Target, acyl carrier protein from Serratia: METIGQRVLGTLAKLQGINKSNMSIDADFFFDLEMDSLDRVEALTLLEQEFGMTIPLADAAKFSRVRDVVDYLTPHLSGV

Starting binder, an antibody Fv: VH: DVQLQESGPGLVKPSQSLSLTCTVTGYSITGVNSLNWIRQFPGNKLEWMGYIKRDGRTYYNPSLKSRISITRDTSKNQFFLQLNSVTTEDTATYYCAILVNGSQYWGQGTLVTVSA VL: DIVLTQSPTIMSVSPGEKVTLTCSASSSAVLPINYWYQQKPGSSPKVWIYSASNLASGVPARFSGSGSGTSYSLTISSMEAEDAASYFCLQDYLANFTFGGGTKLELK

The predicted pose of the binder on its target:
């Protein structure tokens, strides 16, 4: 069973065309992942599809690194 | 070390095409997410002209879209700018740039003057 | 198209003074990435601040960035001689990169 972190890394690594084992959960979207604004919109769409949910743009705008996505998703998927 | 060098004619006549080459050493351009061209006009204003992504998609400044083409040759580790139908308004210093491992690398720039 | 306006065009500041440079967008973009570049005469621009508030590697801690929506700023807590340069804001919006007109920061 994959963790939320492993699923996020897998989704983003697929978009980037790299192996997820080469992506740190602390990777910065700009300097480490080299994502431009269009890449970030595409990543958001893929994350919404992977987790079957909508991520409001105002929340997505706060993401700076992969861990921010994981931290955001964790309470939404825990069934609180 | 990663280095970029622009090359091409420094003088181009109006209505002709401007062609520049960026030669990259110290890193394979196949590993770079985007290969960029930027220019700086007299008076220091900057314009991001466009770029080509790793997957081959190109994105151009809308003001240049009908005149610009960016291509690459991965076997030579080079990428190219072509700007058609130039006018004196295209006189600028032209830079190529890439982002590698969290660092942004620019060429030193090359001045292109468009003059009759 | 979104226009980035930087004011003033030239700013003269004494050593040790606080500096605030501003960048205003003509309209709000969805999920933009905002940058500041520093350029000294004879050199290419260097990314200084990325994603509105993150310092690029090697940038002194006296620099900071802030902003969202249509309003962005770069702050130097205490002006140093080496900070004299031109500063440009840049916005990346859906692969459309737009520079501001720049502010030349001079040491008084």
């Amino acid at each position: 069973m994959e963790t939320i972190g492993q699923r996020v890394l897998g989704t983003l690594a697929k978009l980037q065309g790299i192996n997820k084992s080469n992506m740190s959960i602390d990777a910065d979207f700009f300097f480490d992942l080299e994502m431009d604004s269009l890449d970030r919109v595409e990543a958001l769409t893929l994350l919404e599809q992977e987790f079957g949910m909508t991520i409001p743009l105002a929340d997505a705008a706060k993401f700076s690194r992969v861990r921010d996505v994981v931290d955001y998703l964790t309470p939404h998927l825990s069934g609180v | 070390d990663v280095q970029l060098q622009e090359s091409g004619p420094g003088l181009v006549k109006p209505s002709q095409s401007l062609s520049l080459t960026c030669t990259v050493t110290g890193y394979s351009i196949t590993g770079v997410n985007s290969l960029n061209w930027i220019r700086q006009f007299p008076g220091n204003k900057l314009e991001w002209m466009g770029y080509i992504k790793r997957d081959g998609r190109t994105y151009y400044n809308p003001s240049l879209k009908s005149r610009i083409s960016i291509t690459r040759d991965t076997s030579k580790n080079q990428f190219f700018l072509q700007l058609n139908s130039v006018t004196t308004e295209d006189t600028a210093t032209y830079y190529c740039a890439i982002l590698v491992n969290g660092s942004q690398y620019w060429g030193q720039g090359t001045l292109v003057t468009v003059s009759a | 198209d979104i226009v980035l306006t930087q004011s003033p065009t030239i700013m003269s500041v004494s050593p040790g003074e606080k500096v605030t440079l501003t960048c205003s967008a003509s309209s709000s973009a969805v999920l933009p990435i905002n940058y500041w570049y520093q350029q000294k005469p004879g050199s290419s621009p260097k990314v200084w601040i990325y994603s509105a508030s993150n310092l690029a590697s090697g940038v002194p801690a006296r620099f900071s960035g802030s902003g969202s929506g249509t309003s962005y700023s770069l702050t130097i807590s205490s002006m140093e001689a080496e900070d004299a340069a031109s500063y440009f804001c840049l916005q990346d919006y859906l692969a459309n990169f737009t520079f501001g007109g720049g502010t030349k920061l001079e040491l008084k």

The site centres on a helical stretch of the target, Ser37 to Val41, and the loop before it, which carries the acidic Glu34 and Asp36. Phe30, Phe31, Leu38 and Leu57 offer nonpolar surface. Antibody residues take the prefix H: (heavy) or L: (light) and are numbered sequentially along each chain; unprefixed residues belong to the target. Each mutant is made from, and compared with, the baseline, meaning the best design so far. All structures and binding effects here are computed, and none is measured.

## Mutant 1

H:R54Y replaces an arginine that hydrogen-bonds to the Gln16 backbone, and H:L99V shortens a leucine lying against Glu34. Predicted binding holds steady versus the baseline, which remains the starting design. H:Tyr54 rests on Gly17 and H:Val99 on Phe31, so new packing may offset the lost contacts.

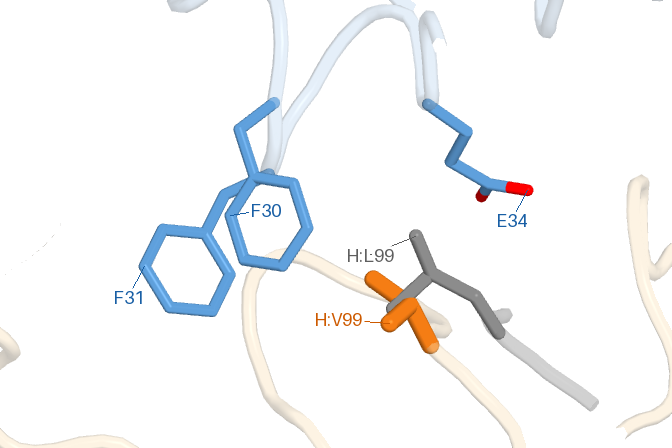
H:L99V near Phe30, Phe31 and Glu34, with the old side chain gray, the new one orange and target residues blue. These views use one predicted model apiece and draw its polar contacts as dashes; the discussion ignores those that don't recur across predictions.

## Mutant 2

H:L99F enlarges the leucine against Glu34, L:I33R replaces an isoleucine touching Asp36, Ser37 and Arg40, and L:S51N alters a serine grazing Phe30. This variant is predicted to be a weaker binder than the baseline. H:Phe99 and L:Asn51 keep their predecessors' contacts. L:Arg33 reaches Phe30 but puts its positive charge beside Arg40, making repulsion a plausible, though unisolated, cause.

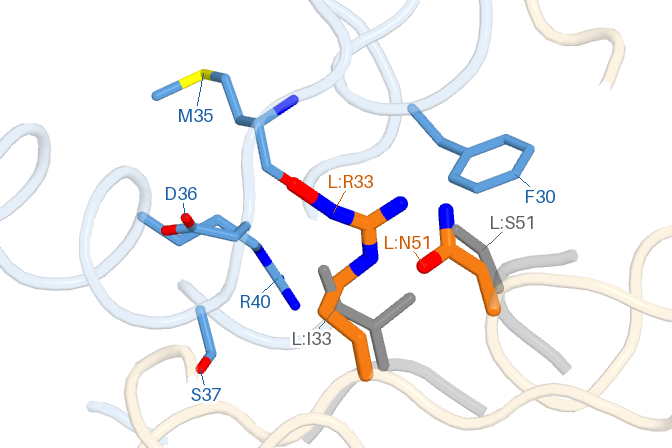
L:I33R and L:S51N with Phe30, Asp36, Ser37 and Arg40.

## Mutant 3

L:S51A trims the serine near Phe30. L:D92H replaces an aspartate that sits against Ser37 and the like-charged Asp36, and hydrogen-bonds to the Ser37 backbone. The pair shifts predicted binding unfavorably. No reliable bound arrangement emerges, so new contacts cannot be read. Since L:Ser51 touches so little, the aspartate is the likelier loss.

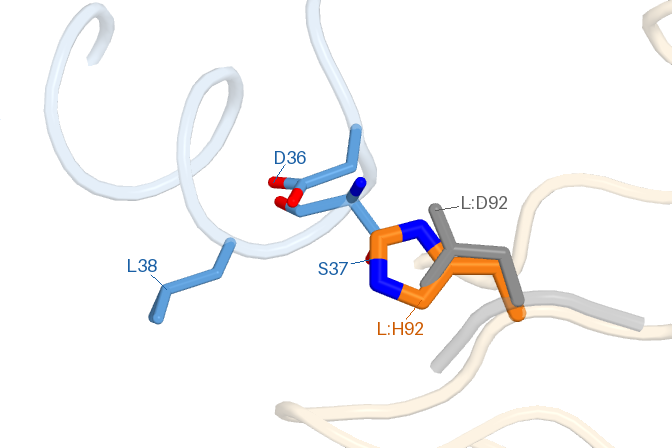
L:D92H laid onto the baseline complex, beside Asp36, Ser37 and Leu38.

## Mutant 4

H:L99K replaces the leucine on Glu34, H:N101S an asparagine at the fringe of Phe31 and Glu34, and L:N34F a residue with no lasting target contact. With these introduced, computed affinity holds steady, and the baseline stands. H:Ser101 hydrogen-bonds to Glu34, perhaps compensating for H:Lys99, which hardly reaches that residue despite its opposite charge. L:Phe34 finds no partner.

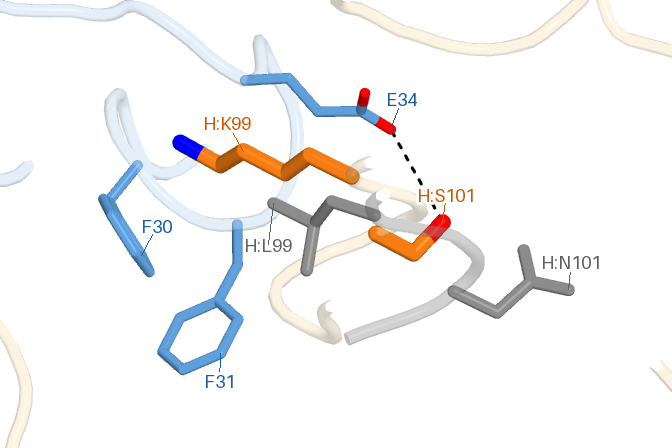
H:N101S and H:L99K near Phe30, Phe31 and Glu34, with the old binder laid onto the new complex.

## Mutant 5

L:V30M lengthens a valine resting on Leu57, while L:D92T removes the carboxylate beside Asp36 and Ser37. Predicted binding deteriorates sharply versus the baseline, and the binder's placement becomes uncertain. Threonine can hydrogen-bond, but may lack the aspartate's geometry for Ser37. The methionine could also contribute.

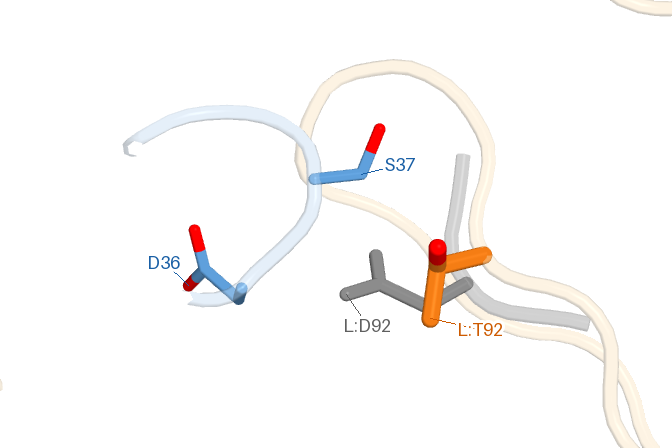
L:D92T laid onto the baseline complex, beside Asp36 and Ser37.

## Mutant 6

L:Y50M replaces a framework tyrosine lying on Phe30, and L:D92K reverses the charge next to Asp36 and Ser37. This variant is expected to bind more weakly than the baseline, again without a dependable bound structure. Lysine might seem a natural partner for Asp36, yet every mutant lacking L:Asp92 fares worse. Its fit to Ser37 probably outweighs the nearby like charge, although each test includes a second replacement.

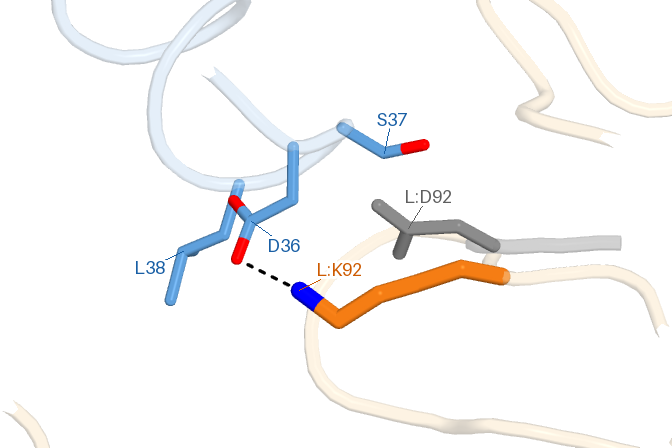
L:D92K with Asp36, Ser37 and Leu38.

## Mutant 7

H:S34I puts a branched nonpolar side chain in place of a serine with no steady hold on the target. It shifts predicted binding favorably and joins the baseline. H:Ile34 packs against Glu34 and hydrogen-bonds to it through its own backbone. The added bulk probably fills unused space and steadies the loop. Elsewhere L:Val47 meets Phe30, and L:Asp92 and L:Ala95 gain bonds to Ser37, while L:Leu31 loses one.

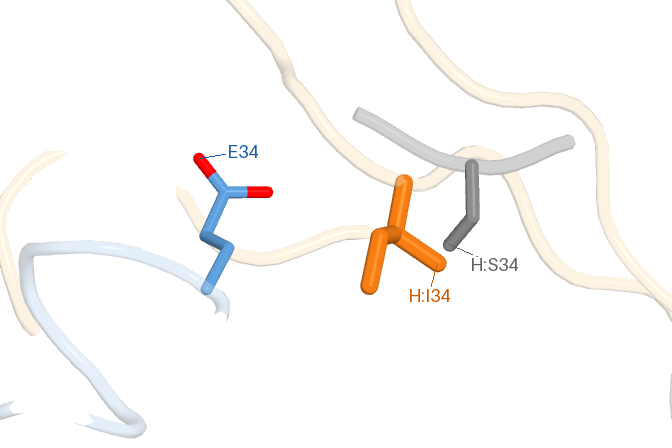
H:S34I beside Glu34.

## Mutant 8

H:V32I extends a valine grazing Glu34. L:Y50V removes a tyrosine that now hydrogen-bonds to Asp28 and covers Phe30 and Phe31, and L:A95Q enlarges an alanine against Ser37 and Leu38. With all three introduced, computed affinity falls. H:Ile32 adds nothing, and L:Val50 loses Asp28. L:Gln95 bonds to Asp36, but H:Tyr59 and L:Leu94 come away from Leu38. Crowding around Leu38 or the missing tyrosine could be responsible.

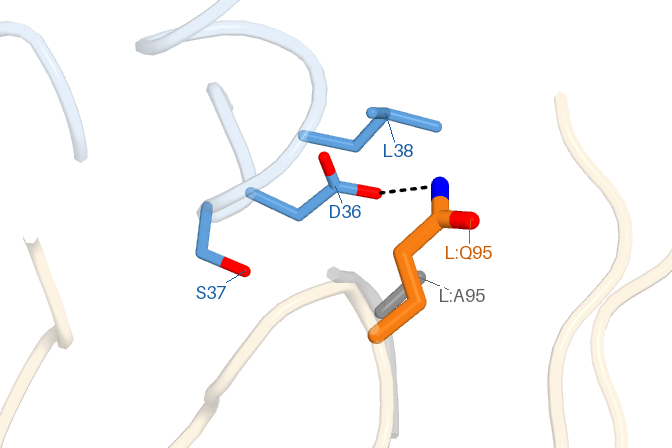
L:A95Q with Asp36, Ser37 and Leu38.

## Mutant 9

L:L31F replaces a leucine on Leu57 and Ala61, and L:L94Y one that touches Leu38 and bonds to Ser37 through its backbone. Predicted binding stays level with the baseline, so neither is kept. L:Phe31 spreads onto Arg40, Val41 and Ala60, and L:Tyr94 also reaches Val41. Broader coverage alone seems insufficient here.

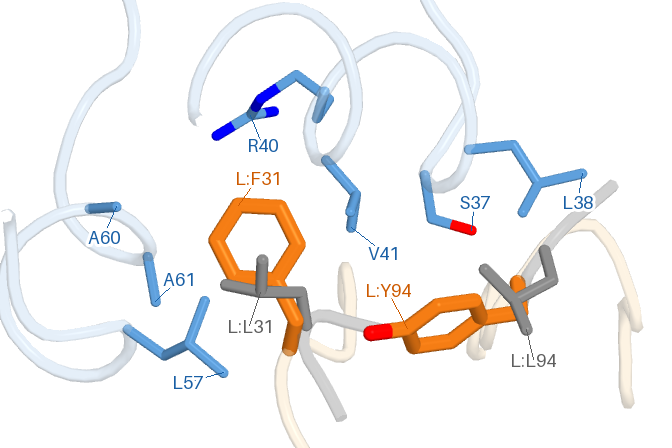
L:L31F and L:L94Y with Leu38, Arg40, Val41, Leu57 and Ala61.

## Mutant 10

H:S103P changes a serine that only brushes Phe31. The variant is a weaker binder than the baseline in the prediction. H:Pro103 has no stable target contact, L:Val47 moves from Phe30 to Phe31, and L:Ala56 loses Phe31. Proline restricts the backbone and removes its amide hydrogen, so the cost may lie in the shape of this CDR-H3 loop.

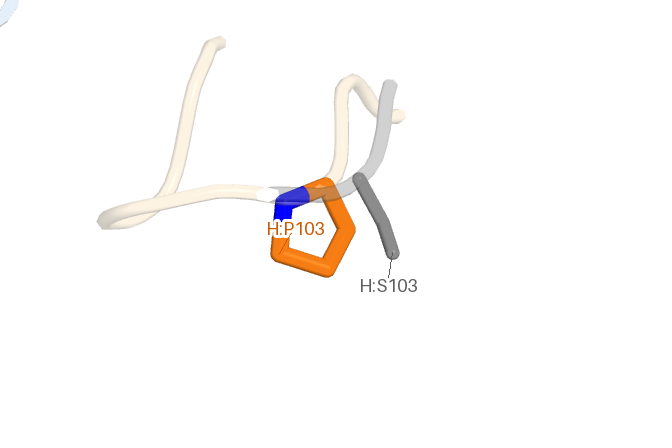
H:S103P, with no target residue near enough to be drawn.

## Mutant 11

H:N33K and H:I34A replace neighbours that both pack against Glu34 and hydrogen-bond to it. L:Y93F removes a hydroxyl from a residue skirting Ser37. Together they shift modelled binding unfavorably. H:Lys33 gains a bond to Gln16 and a salt bridge to Asp39, and L:Phe93 remains peripheral. However, H:Ala34 loses contact, and neither heavy-chain residue still bonds to Glu34. The salt bridge apparently cannot repay that loss.

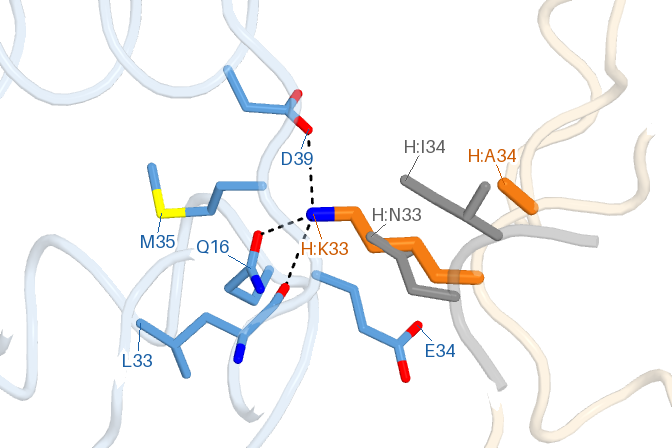
H:N33K and H:I34A with Gln16, Glu34 and Asp39.

## Mutant 12

L:I33L moves the branch point of a side chain touching Asp36, Ser37 and Arg40. With it introduced, expected affinity is essentially unchanged, and the isoleucine stays. L:Leu33 keeps Ser37 and Arg40 but leaves Asp36, suggesting that this position tolerates modest changes in shape.

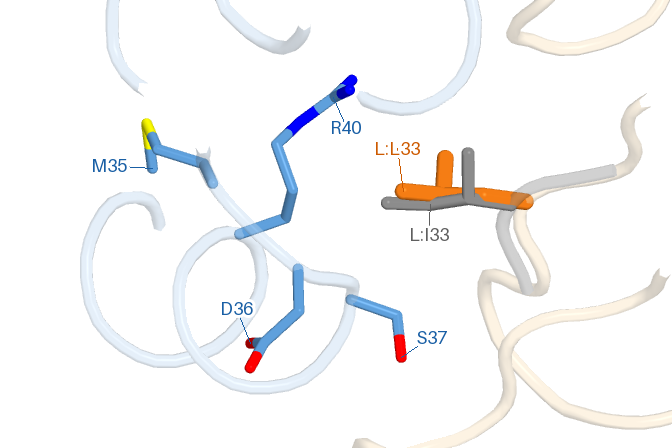
L:I33L with Asp36, Ser37 and Arg40.

## Mutant 13

L:L94Y alone replaces the leucine against Ser37 and Leu38. Computed binding holds steady versus the baseline, which is retained. The tyrosine preserves both contacts and adds Val41. The bond to Ser37 comes from the backbone, which may explain why either side chain serves.

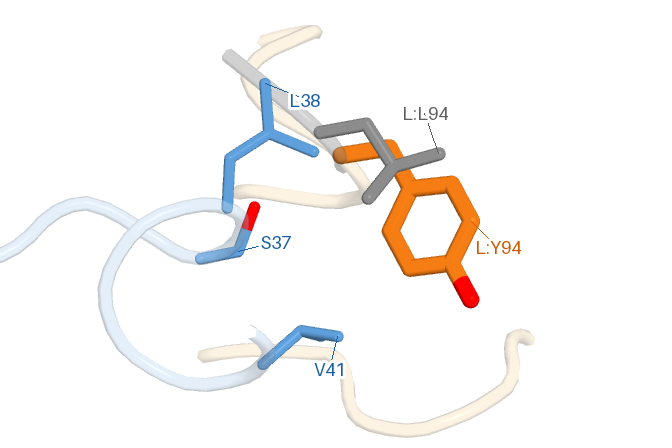
L:L94Y with Ser37, Leu38 and Val41.

## Mutant 14

H:N33R replaces the asparagine bonded to Glu34, H:L99G strips a side chain now touching Phe30, Phe31 and Glu34, and H:Q104E acidifies a residue grazing Phe31. This variant is predicted to bind less well than the baseline. H:Arg33 reaches Gln16 and Asp39, as lysine did, but positions 33 and 34 again lose their bonds to Glu34. H:Gly99 gives up the leucine's packing, and H:Glu104 makes no lasting contact. Either loss around Glu34 could explain the decline.

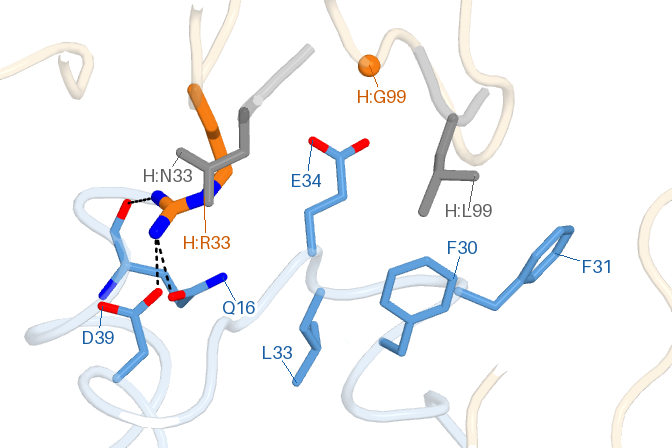
H:N33R and H:L99G with Gln16, Phe30, Phe31, Glu34 and Asp39.

## Mutant 15

L:V30D replaces a valine now barely reaching Leu57. It accompanies L:L31F, at the leucine on Leu57 and Ala61, and L:L94Y, at the leucine on Ser37 and Leu38. The combination shifts predicted binding favorably, and all three enter the baseline.

L:Asp30 packs against Leu57. L:Phe31 spans Ser37, Arg40, Val41, Leu57, Ala60 and Ala61, and L:Tyr94 adds Val41. The two aromatics were neutral in mutant 9, so L:V30D makes the difference in this setting. An aspartate against a leucine does not explain why; it may help position the loop carrying L:Phe31.

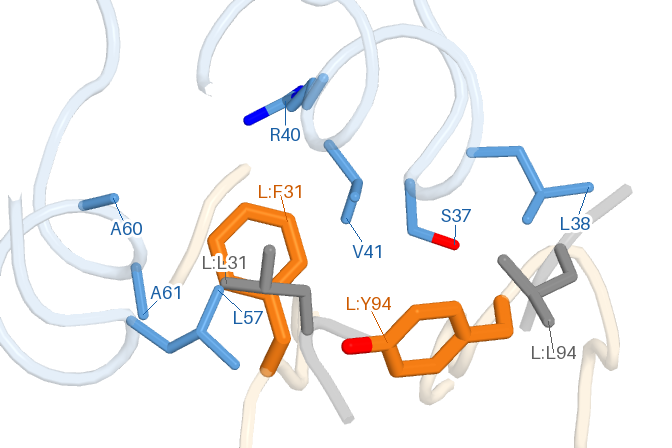
L:L31F and L:L94Y with Ser37, Leu38, Arg40, Val41 and Leu57.

## Mutant 16

H:R54G removes an arginine that now scarcely meets Gln16, and L:Y35I replaces a tyrosine on Phe30. With both introduced, computed affinity rises, and this mutant becomes the baseline. H:Gly54 has no steady contact, while L:Ile35 touches Phe30 and Phe31. H:Asn33 settles against Gly17 and Ile18, and H:Ile34 reaches Phe30, although each gives up a bond to Glu34 and L:Asp30 leaves Leu57. Smaller side chains may let the surfaces seat more closely, but neither replacement can be credited alone.

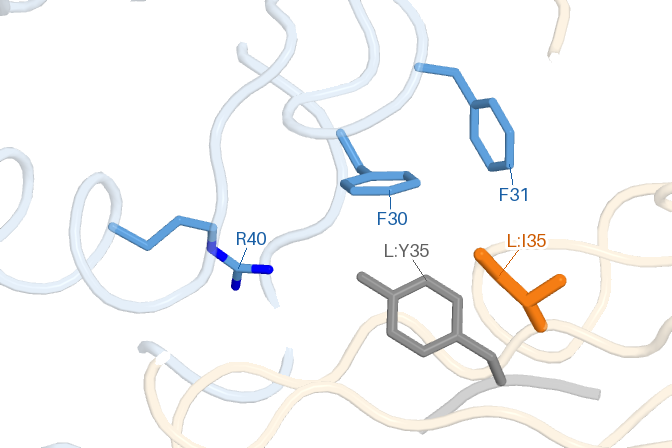
L:Y35I with Phe30, Phe31 and Arg40.

## Mutant 17

L:I33T alters an isoleucine now on Phe30, L:Y50K a tyrosine on Asp28 and Phe31, and L:N54D an asparagine just reaching Arg65. Predicted binding matches the baseline, so none is adopted. L:Thr33 keeps Phe30 and L:Lys50 keeps Phe31, but L:Asp54 lies near the like-charged Asp28. New bonds from H:Ile34 and H:Lys53 to Glu34 may balance that cost.

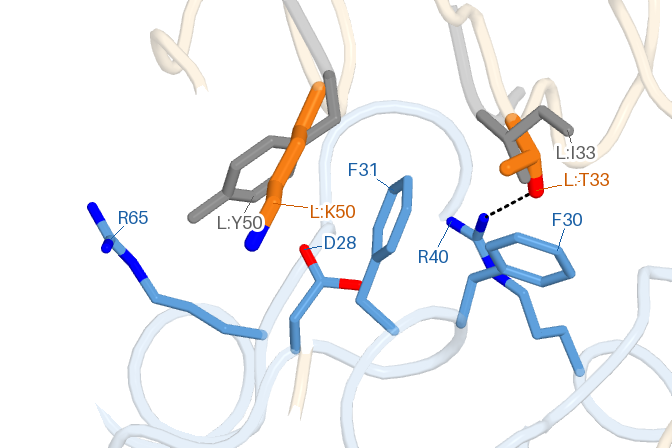
L:Y50K and L:I33T with Asp28, Phe30, Phe31 and Arg40.

## Mutant 18

L:Y94L restores leucine in place of the tyrosine touching Ser37, Leu38 and Val41. In the prediction, this variant binds no differently from the baseline, and the tyrosine stays. L:Leu94 holds Ser37 and Leu38 but loses Val41, while L:Pro32 loses a backbone bond to Arg40. As in mutant 13, the ring seems dispensable.

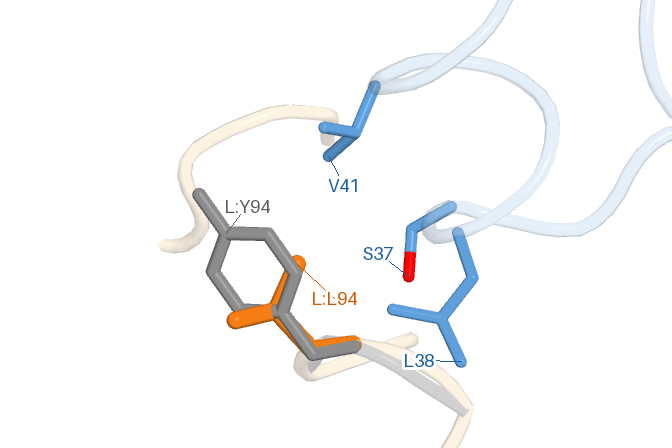
L:Y94L with Ser37, Leu38 and Val41.

## The resulting design

The best design is mutant 16, carrying H:S34I, H:R54G, L:V30D, L:L31F, L:Y35I and L:L94Y. It is predicted to bind far better than the starting antibody, with a confidently modelled interface.

Its sequence: VH: DVQLQESGPGLVKPSQSLSLTCTVTGYSITGVNILNWIRQFPGNKLEWMGYIKGDGRTYYNPSLKSRISITRDTSKNQFFLQLNSVTTEDTATYYCAILVNGSQYWGQGTLVTVSA VL: DIVLTQSPTIMSVSPGEKVTLTCSASSSADFPINIWYQQKPGSSPKVWIYSASNLASGVPARFSGSGSGTSYSLTISSMEAEDAASYFCLQDYYANFTFGGGTKLELK

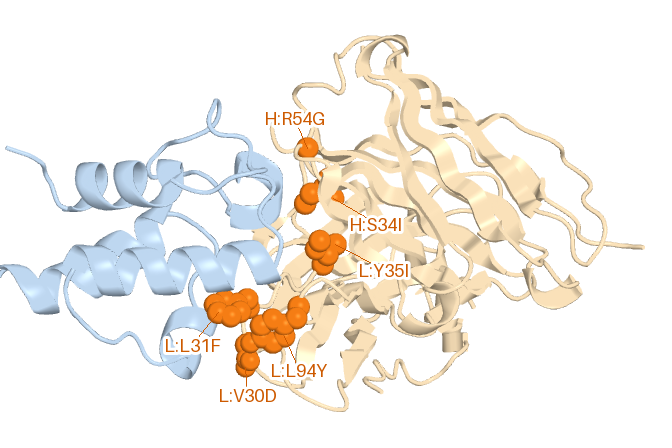
The whole final complex, with the target pale blue, the binder pale orange and side chains that differ from the start as orange spheres.

## What the target asks of a binder

The predictions favor nonpolar packing around Phe30 and Phe31, supplied by H:Ile34, H:Leu99, L:Ile33, L:Ile35, L:Val47 and L:Tyr50. Isoleucine at H:34, which also covers Glu34, is the one replacement that improves predicted binding by itself. On the neighbouring helical surface, L:Phe31 covers Val41, Leu44 and Leu57, and is favored in company with L:Asp30. Leu38 accepts either leucine or tyrosine at L:94, alongside a small residue at L:95.

The polar centre appears to need well-placed partners: asparagine at H:33 for Glu34, and aspartate at L:92 for Ser37, supported by the backbones of L:94 and L:95. H:Tyr51, H:Lys53 and H:Arg57 meet the acidic Asp36 and Asp39, though none of them is varied here. H:54 needs no side chain.

The predictions disfavor proline at H:103. Less certainly, because these changes come in combinations, they disfavor replacing L:Asp92, placing arginine at L:33 beside Arg40, putting long basic residues at H:33, and cutting H:34 back to alanine or H:99 to glycine. On this target, close packing and preserved hydrogen bonds are a better guide to predicted binding than simply adding opposite charges.